Client: My target is Immunity protein 51 from Chryseobacterium: MEYNFNELLLPDDIFEIVQEEGFWETDEYAPFFIEINFVKGDTEEGDFLFSVQFDPGSSEFEQSNIFISSRGYEQNGYGWAEFLATELQRCSPQTFESLEFDPEAETCSIATVSKDAFHIMLECLQNIFRNIRISQN

The starting binder is an antibody Fv: VH: EVQLVESGGGLVQPGGSLRLSCAASGFTISAHHMHWVRQAPGKGLEWVSAIWANFGYKYYADSVKGRFTISRDNSKNTLYLQMNSLRAEDTAVYYCARVDIGEPFFAMGLDVWGQGTLVTVSS VL: DIQMTQSPSSLSASVGDRVTITCQASQDLFIVVNWYQQKPGKAPKLLIYDTDILHTGVPSRFSGSGSGTDFTFTISSLQPEDIATYYCQQNYDMKWTFGQGTKVEIK

A model of the two together, with the target as the first chain:
């Protein structure tokens, strides 16, 4: 499945929703899960944390797991975190410096407090996965 | 210019210990996957160990697991190999090597190598 | 672990000859293979990565191919400076292994 993050994902009233509910989330980009959380008081762009998360064990990652394993990465959240950290540095070093990785054995999660960095990171992810598919053909 | 320089090799008795150093210049060692590869006199290449860039995950060949430890000191831009319980079969030239991840196609080749340091394990 | 078996262990050829070295993996785990050149007394040099991609600055007479368990390295026209030992290497699942090497000499 081709991943397309180029459209605006966010409701017009997203910041009101997040301030009131503490979070907003969507699975419209499955197998990726996107979440925005309210975080108190620390950012120039507001009080929000933007995150994307996925489960490498899901069937949608079967071919991508084979790919990263062929390059020496583990097929779990830890291996994906190392692979994506490496490739995101290659794509946008400046954006990478604002990213926080939170891998576990079953999940890989990437977050930032910068809305602009989040959009650039999603564009990088789209390109990374496209290039994986190209390399396998 | 990108360079790797190994040091710390020498003569050591079986059961002894030795620490190898690999000083990097022209790039930041913590931003690359780093490896040790060895070559016994007159023999082929044998992979020994790796440390991943971002989160520092460490991997070892079965022949050295439990005896060797890879590490790095980012403030000195230096990779290390601590070798314990050395055996005669550990006699080799030890190379450090880098994976350059700068190519857009996920390259994992060892593109920069040091000139090696000789470890001789002999009584 | 995936073992990599190279053939032949050594060869002699004339300048201008096509040289072919093969590398066989013990298991089909969708691996890719890197190829290295080592001249006497020197550190290895990367020639080919990801099975068939030429490393920057490597002459076009070198090439690689293969998939599954069978991989091939070719020098299309052997030159005197190509006297070396050549190694294949795979990196599946952080258990990197080299072939035993192929020594190439000029007749």
């Amino acid at each position: 499945m081709e991943y397309n993050f180029n459209e605006l994902l966010l409701p017009d009233d997203i910041f009101e929703i997040v301030q009131e509910e503490g979070f907003w989330e969507t699975d419209e980009y499955a197998p990726f899960f996107i979440e925005i959380n309210f975080v108190k008081g620390d950012t120039e762009e507001g009080d929000f944390l933007f995150s994307v998360q996925f489960d490498p064990g899901s069937s949608e990652f079967e071919q991508s797991n084979i790919f990263i394993s062929s390059r020496g990465y583990e097929q779990n959240g830890y291996g994906w975190a190392e692979f994506l950290a490496t490739e995101l540095q290659r794509c946008s070093p400046q954006t990478f410096e604002s990213l926080e990785f939170d891998p576990e054995a079953e999940t890989c999660s990437i977050a930032t407090v910068s809305k602009d960095a989040f959009h650039i990171m999603l564009e990088c992810l789209q390109n990374i996965f496209r290039n994986i598919r190209i390399s396998q053909n | 210019e990108v360079q790797l320089v190994e040091s710390g090799g020498g003569l050591v008795q079986p059961g002894g210990s030795l620490r190898l150093s690999c000083a990097a210049s022209g790039f930041t060692i913590s931003a690359h996957h780093m490896h040790w590869v060895r070559q016994a006199p007159g023999k082929g290449l044998e992979w020994v160990s790796a440390i991943w860039a971002n989160f520092g995950y460490k991997y070892y060949a079965d022949s050295v697991k439990g005896r060797f430890t890879i590490s790095r000191d980012n403030s000195k831009n230096t990779l290390y190999l601590q070798m314990n319980s050395l055996r005669a079969e550990d006699t080799a030239v030890y190379y450090c090597a880098r994976v350059d991840i700068g190519e857009p196609f996920f390259a994992m080749g060892l593109d920069v190598w040091g000139q090696g340091t000789l470890v001789t394990v002999s009584s | 672990d995936i073992q990599m078996t190279q053939s032949p262990s050594s060869l002699s050829a004339s300048v201008g000859d096509r040289v072919t070295i093969t590398c066989q993996a013990s298991q089909d785990l969708f691996i890719v293979v890197n190829w290295y050149q080592q001249k006497p007394g020197k550190a290895p040099k990367l020639l080919i990565y990801d099975t068939d991609i030429l490393h920057t600055g490597v002459p076009s007479r070198f090439s690689g191919s293969g998939s599954g368990t069978d991989f091939t390295f070719t020098i299309s026209s052997l030159q005197p400076e190509d006297i070396a030992t050549y190694y294949c290497q795979q990196n599946y699942d952080m258990k990197w292994t080299f072939g035993q090497g192929t020594k190439v000499e000029i007749k």

How does it sit?

Consultant: All structures and binding effects here come from computer prediction, not laboratory measurement. Numbering runs sequentially along each chain.

The heavy chain's CDR-H2 loop gathers around target Glu82, while CDR-H3 reaches target Arg90 and lays heavy Phe106 on a largely hydrophobic patch. The light chain covers the target from Ile66 to Gly72, with a salt bridge between light Asp50 and target Arg71.

Client: What happens with heavy Phe55→Arg and Phe106→His?

Consultant: Heavy Phe55 rests against target Ala81, Glu82, Ala85 and Phe101, and heavy Phe106 against a patch including Phe67, Phe83 and Ile132. Predicted affinity falls sharply, and no reliable pose emerges. Polar replacements probably suit these greasy surfaces poorly, though their effects cannot be separated.

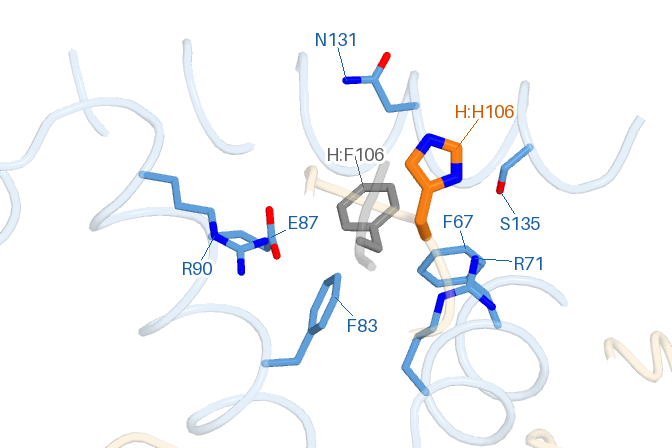
Heavy Phe106→His near target Phe67, Phe83 and Glu87, with the old side chain gray, the new one orange and target residues blue. Here and below, any dashes link polar atoms that lie close in one sampled model; the text goes by what most predictions agree on, which may be fewer bonds.

Client: And heavy Ile101→Tyr with light Val32→Asp?

Consultant: The isoleucine touches target Thr86 and bonds through its backbone to Arg90; the valine lies against target Arg71. The pair is predicted to destabilize the complex greatly. The binder's placement becomes uncertain, so contacts cannot say whether bulk or charge is responsible.

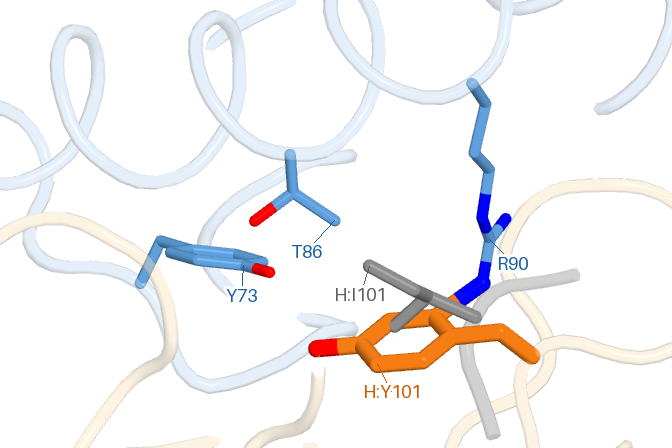
Heavy Ile101→Tyr beside target Tyr73, Thr86 and Arg90.

Client: What about heavy Asn54→Asp with light Tyr92→Phe?

Consultant: Heavy Asn54 hydrogen-bonds to target Glu82, Thr86 and Gln89, while light Tyr92 touches target Ser69 and Ser70. Predicted affinity falls steeply, leaving no trustworthy arrangement. A carboxylate beside Glu82 plausibly brings repulsion while removing a hydrogen-bond donor.

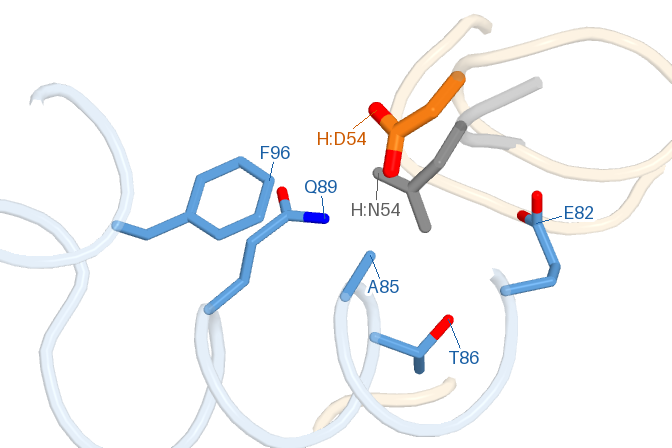
Heavy Asn54→Asp, laid onto the earlier design's pose, near target Glu82, Thr86 and Gln89.

Client: Heavy His33→Tyr alone?

Consultant: The histidine hydrogen-bonds to target Tyr73 and touches Glu82. This variant is predicted to destabilize the complex severely. It has no dependable pose, but the larger ring may not fit there.

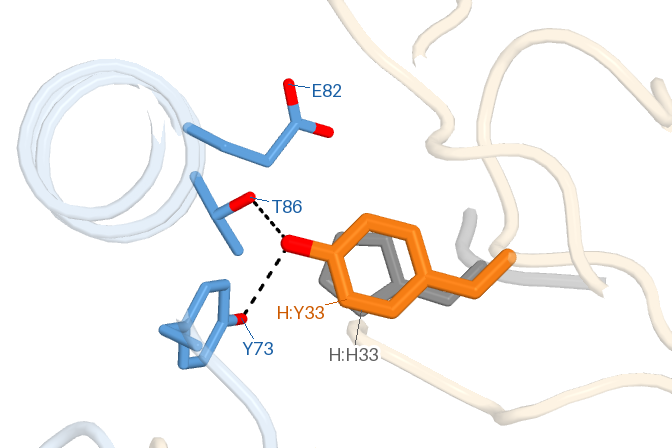
Heavy His33→Tyr with target Tyr73, Glu82 and Thr86.

Client: How does heavy Tyr59→Arg fare?

Consultant: The tyrosine leans on target Glu74 and hydrogen-bonds to it. Predicted affinity is essentially unchanged, so the starting design remains the baseline. Arginine only grazes target Gly72 and Glu74; general charge attraction may offset the lost bond.

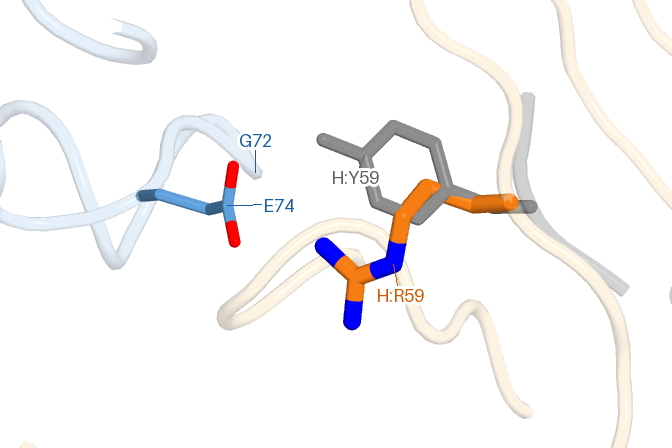
Heavy Tyr59→Arg near target Gly72 and Glu74.

Client: And heavy Ile101→Leu?

Consultant: This isoleucine contacts target Thr86, with its backbone bonded to Arg90. Predicted affinity rises, and the variant becomes the baseline. Leucine keeps both interactions, while heavy His33 and Asn54 lose packing against target Glu82, so the contacts do not explain the gain.

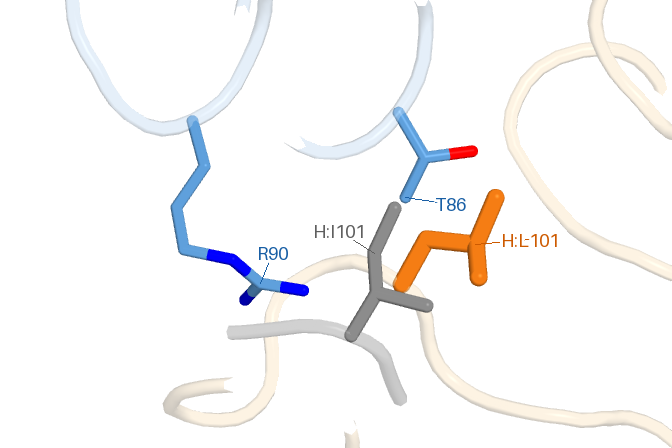
Heavy Ile101→Leu beside target Thr86 and Arg90.

Client: What about heavy Ala53→Gly and Pro104→Leu with light Tyr92→Leu?

Consultant: The alanine skims target Glu82 and the proline skims Arg90. The tyrosine now touches target Ser69 and hydrogen-bonds to Gln75. Predicted affinity falls a long way, with no convincing pose. Adding glycine and removing proline could loosen the loops, but no single replacement can be blamed.

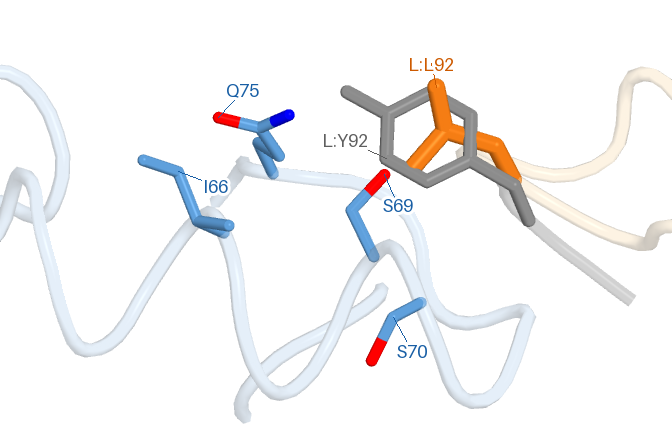
Light Tyr92→Leu near target Ser69, Ser70 and Gln75.

Client: Heavy Asn54→Asp with light Phe30→Leu?

Consultant: The asparagine still bonds to target Glu82, Thr86 and Gln89; the phenylalanine covers target Ile66. Together the replacements are predicted to destabilize the complex greatly, and the binder cannot be placed reliably. Both aspartate variants fare alike, which suggests charge repulsion without isolating it.

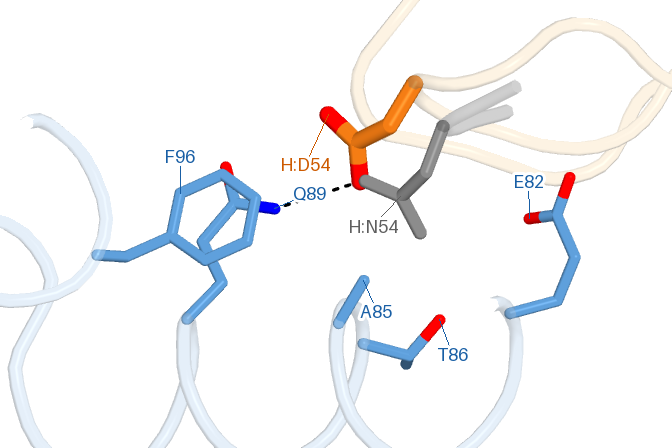
Heavy Asn54→Asp among target Glu82, Thr86 and Gln89.

Client: What does heavy Tyr57→Ile do?

Consultant: The tyrosine lies against target Tyr78 and Glu82. Predicted affinity falls. Isoleucine retains only the Tyr78 contact, and its branching near the backbone may fit this site awkwardly.

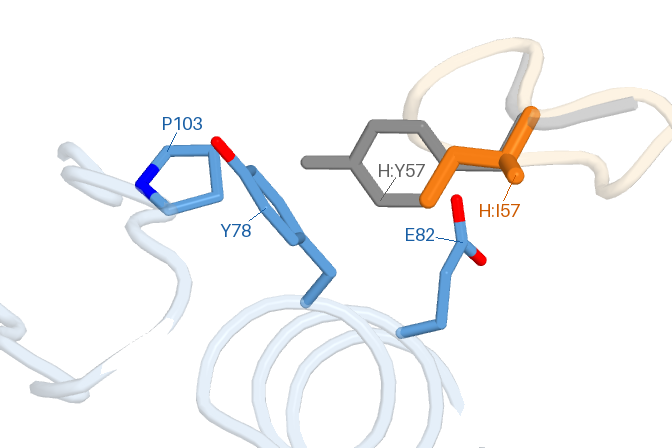
Heavy Tyr57→Ile with target Tyr78, Glu82 and Pro103.

Client: And heavy Tyr57→Asn with light Asp93→Asn?

Consultant: The tyrosine has those same contacts, and the aspartate pairs backbone to backbone with target Ser69. This variant is predicted to stabilize the complex, so both replacements join the baseline.

Heavy Asn57 hardly reaches the target, and light Asn93 keeps the backbone bond. Heavy His33, Ala53 and Asn54 regain contacts with target Glu82, although heavy Phe106 loses part of its patch. Removing a negative charge near target Glu74 may help, but neither replacement is isolated.

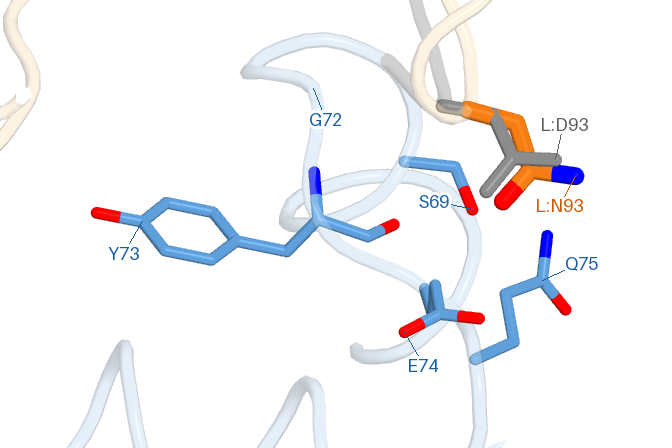
Light Asp93→Asn near target Ser69, Glu74 and Gln75.

Client: How about heavy Asn57→Phe with light Tyr92→Phe and Met94→Ala?

Consultant: Heavy Asn57 only brushes target Tyr78 and Glu82. Light Tyr92 contacts target Ser69 and Gln75, while light Met94 touches target Gly72 and shares a backbone bond with it. Predicted affinity rises, and all three carry forward.

Heavy Phe57 settles against target Tyr78, Glu82 and Pro103. Light Phe92 keeps only the Ser69 contact, and light Ala94 only the backbone bond. The new aromatic packing is a plausible contributor, though the gain belongs to the set.

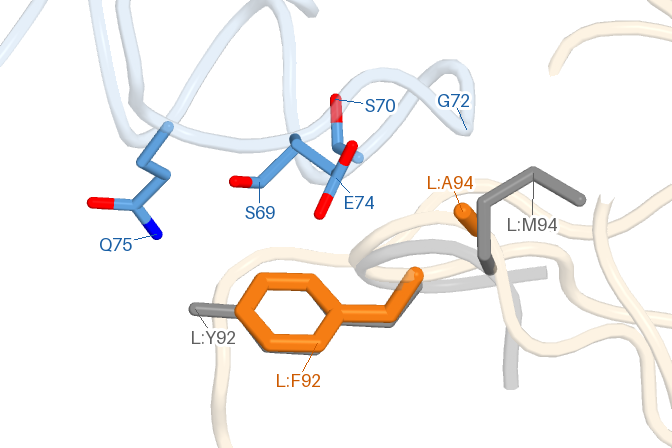
Light Tyr92→Phe and Met94→Ala beside target Ser69, Gly72 and Gln75.

Client: Heavy Phe55→Tyr with heavy Pro104→Asp?

Consultant: The phenylalanine now nestles among target Ala81, Glu82, Ala85, Phe101 and Pro103; the proline just grazes target Arg90. The pair is predicted to destabilize the complex. Tyrosine loses Ala85 and Pro103, heavy Phe57 also loses Pro103, and aspartate stays peripheral. The hydroxyl may displace the ring, though the aspartate could also matter.

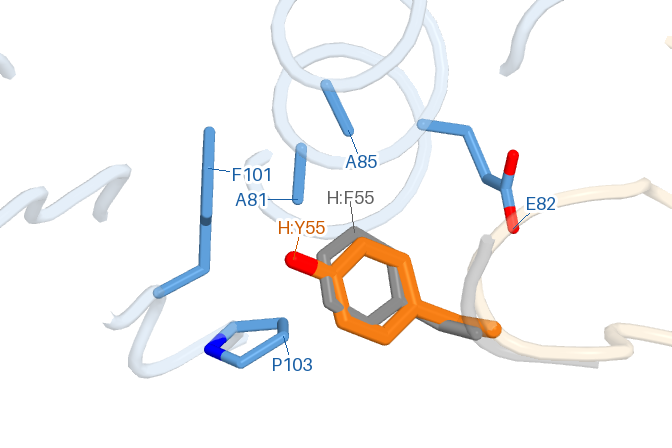
Heavy Phe55→Tyr among target Ala85, Phe101 and Pro103.

Client: And heavy Phe55→Ile alone?

Consultant: Besides filling that pocket, the phenylalanine bonds through its backbone to target Glu82. Predicted affinity falls sharply. Isoleucine loses that bond and target Pro103, and the hydrogen bonds from heavy Asn54 to Glu82 give way to ones from the heavy Gly56 and Phe57 backbones. The ring apparently helps position the whole loop.

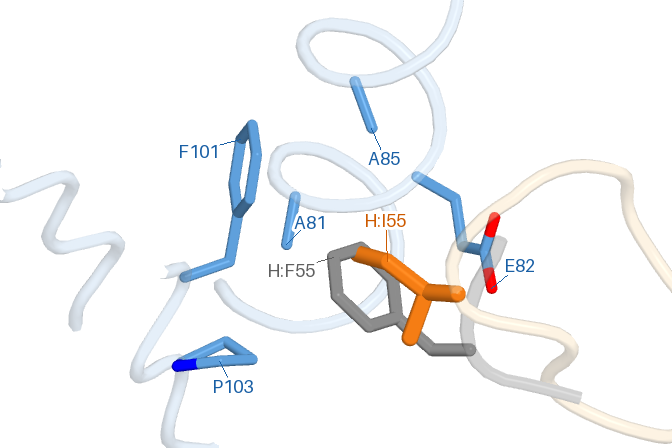
Heavy Phe55→Ile near target Glu82, Phe101 and Pro103.

Client: What about heavy Asn54→Leu with light Ala94→Gly?

Consultant: The asparagine bonds to target Glu82, Thr86 and Gln89, and the alanine's backbone to target Gly72. Here predicted affinity falls. Both positions keep their backbone bonds, and leucine touches target Ala85 and Phe96, but the side-chain hydrogen bonds vanish and heavy Phe57 loses target Pro103. Those losses, or glycine's flexibility, may be responsible.

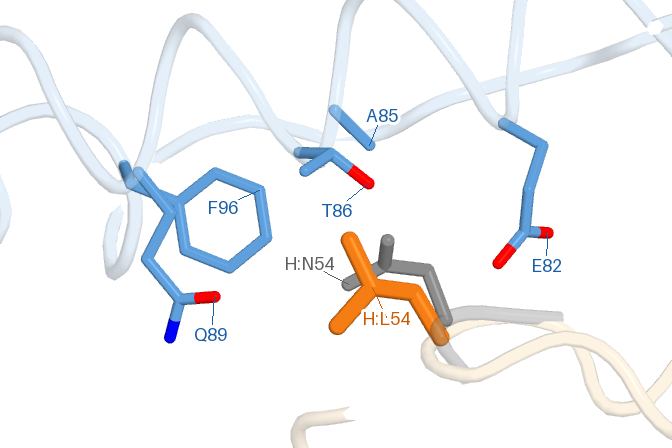
Heavy Asn54→Leu beside target Ala85, Thr86 and Phe96.

Client: Heavy Asn54→His with light Asn91→Gln?

Consultant: Heavy Asn54 holds that same polar network, while light Asn91 touches target Gly72 and bonds to its backbone. The combination is predicted to stabilize the complex and becomes the baseline.

Histidine keeps the backbone bond to target Glu82, reaches Phe96, and bonds to both backbone and side chain of Thr86. Glutamine keeps the Gly72 bond, adds one to the target Ser70 backbone and lies against Arg71. Either could help by reaching farther while remaining polar.

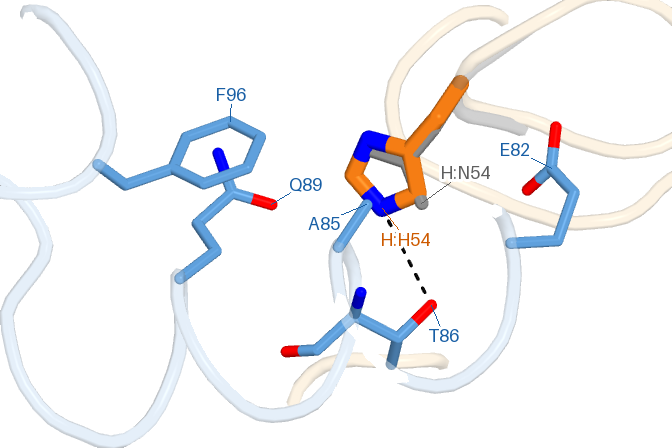
Heavy Asn54→His with target Glu82, Thr86 and Phe96.

Client: How does heavy Phe55→Met fare?

Consultant: The ring still contacts target Ala81, Glu82, Ala85, Phe101 and Pro103. With methionine, predicted affinity falls. Only the Ala81 and Phe101 contacts survive, and heavy His54 loses its bonds to target Thr86. Despite some new contacts elsewhere, a flexible chain seems to fill this pocket less well.

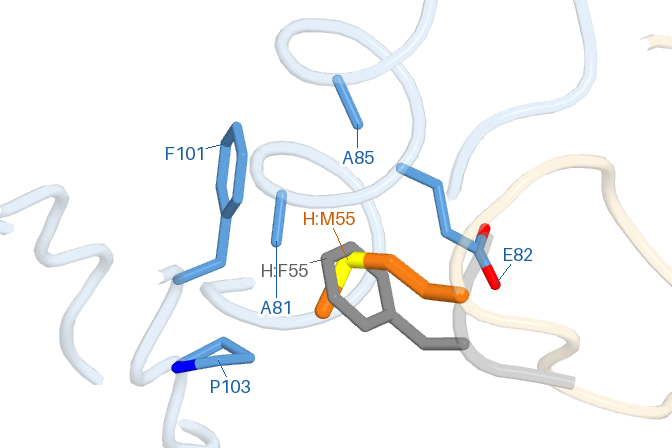
Heavy Phe55→Met among target Ala81, Ala85 and Phe101.

Client: And heavy Trp52→Tyr?

Consultant: In this baseline, the tryptophan rests only on target Glu82. Predicted affinity rises, and the replacement stays. Tyrosine touches target Gly72, Tyr73 and Glu82 and hydrogen-bonds to the Gly72 backbone, while light Ala94 loses its bond there. The smaller ring probably fits more closely and puts its hydroxyl within reach.

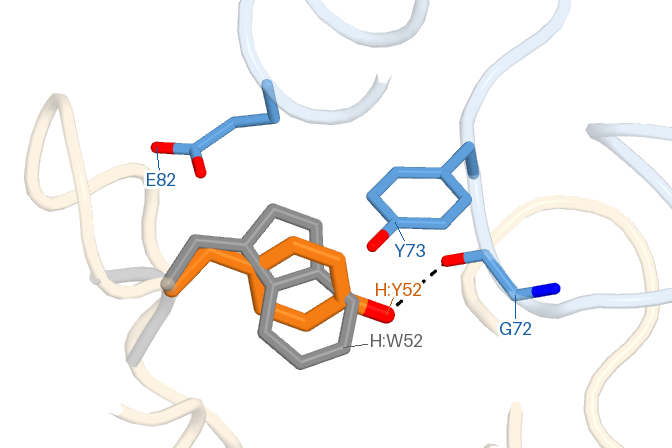
Heavy Trp52→Tyr beside target Gly72, Tyr73 and Glu82.

Client: Which design is best overall?

Consultant: That last variant, with predicted affinity far above the start and a confidently modelled interface. It carries heavy Trp52→Tyr, Asn54→His, Tyr57→Phe and Ile101→Leu, plus light Asn91→Gln, Tyr92→Phe, Asp93→Asn and Met94→Ala.

Its sequence is: VH: EVQLVESGGGLVQPGGSLRLSCAASGFTISAHHMHWVRQAPGKGLEWVSAIYAHFGFKYYADSVKGRFTISRDNSKNTLYLQMNSLRAEDTAVYYCARVDLGEPFFAMGLDVWGQGTLVTVSS VL: DIQMTQSPSSLSASVGDRVTITCQASQDLFIVVNWYQQKPGKAPKLLIYDTDILHTGVPSRFSGSGSGTDFTFTISSLQPEDIATYYCQQQFNAKWTFGQGTKVEIK

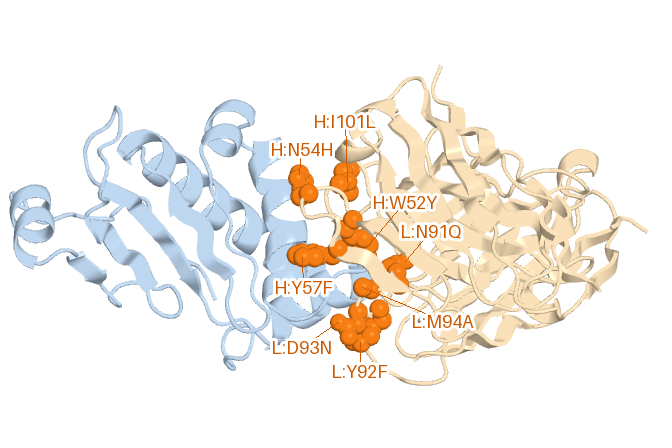
The whole final complex, with the target pale blue, the binder pale orange and side chains that differ from the start as orange spheres.

Client: What does this target want from a binder?

Consultant: The predictions favor aromatic rings around target Glu82: heavy Tyr52, Phe57 and especially Phe55. Heavy position 54 appears to suit a hydrogen-bond donor that reaches target Thr86, position 33 prefers histidine to tyrosine, and position 101 prefers leucine to isoleucine. In the final model, heavy Phe105 covers the target Phe67 and Phe83 patch, with heavy Phe106 alongside on Phe67 and Arg71.

On the light chain, the favored design keeps Asp50 paired with target Arg71 and uses neutral amides at 91 and 93 to bond to the target backbone. Those amides, like heavy His54 and Phe57, are supported only in combinations.

The predictions argue against isoleucine or methionine at heavy 55 and isoleucine at heavy 57. Less certainly, because other replacements accompany them, they disfavor aspartate or leucine at heavy 54 and polar substitutes for heavy Phe55 and Phe106.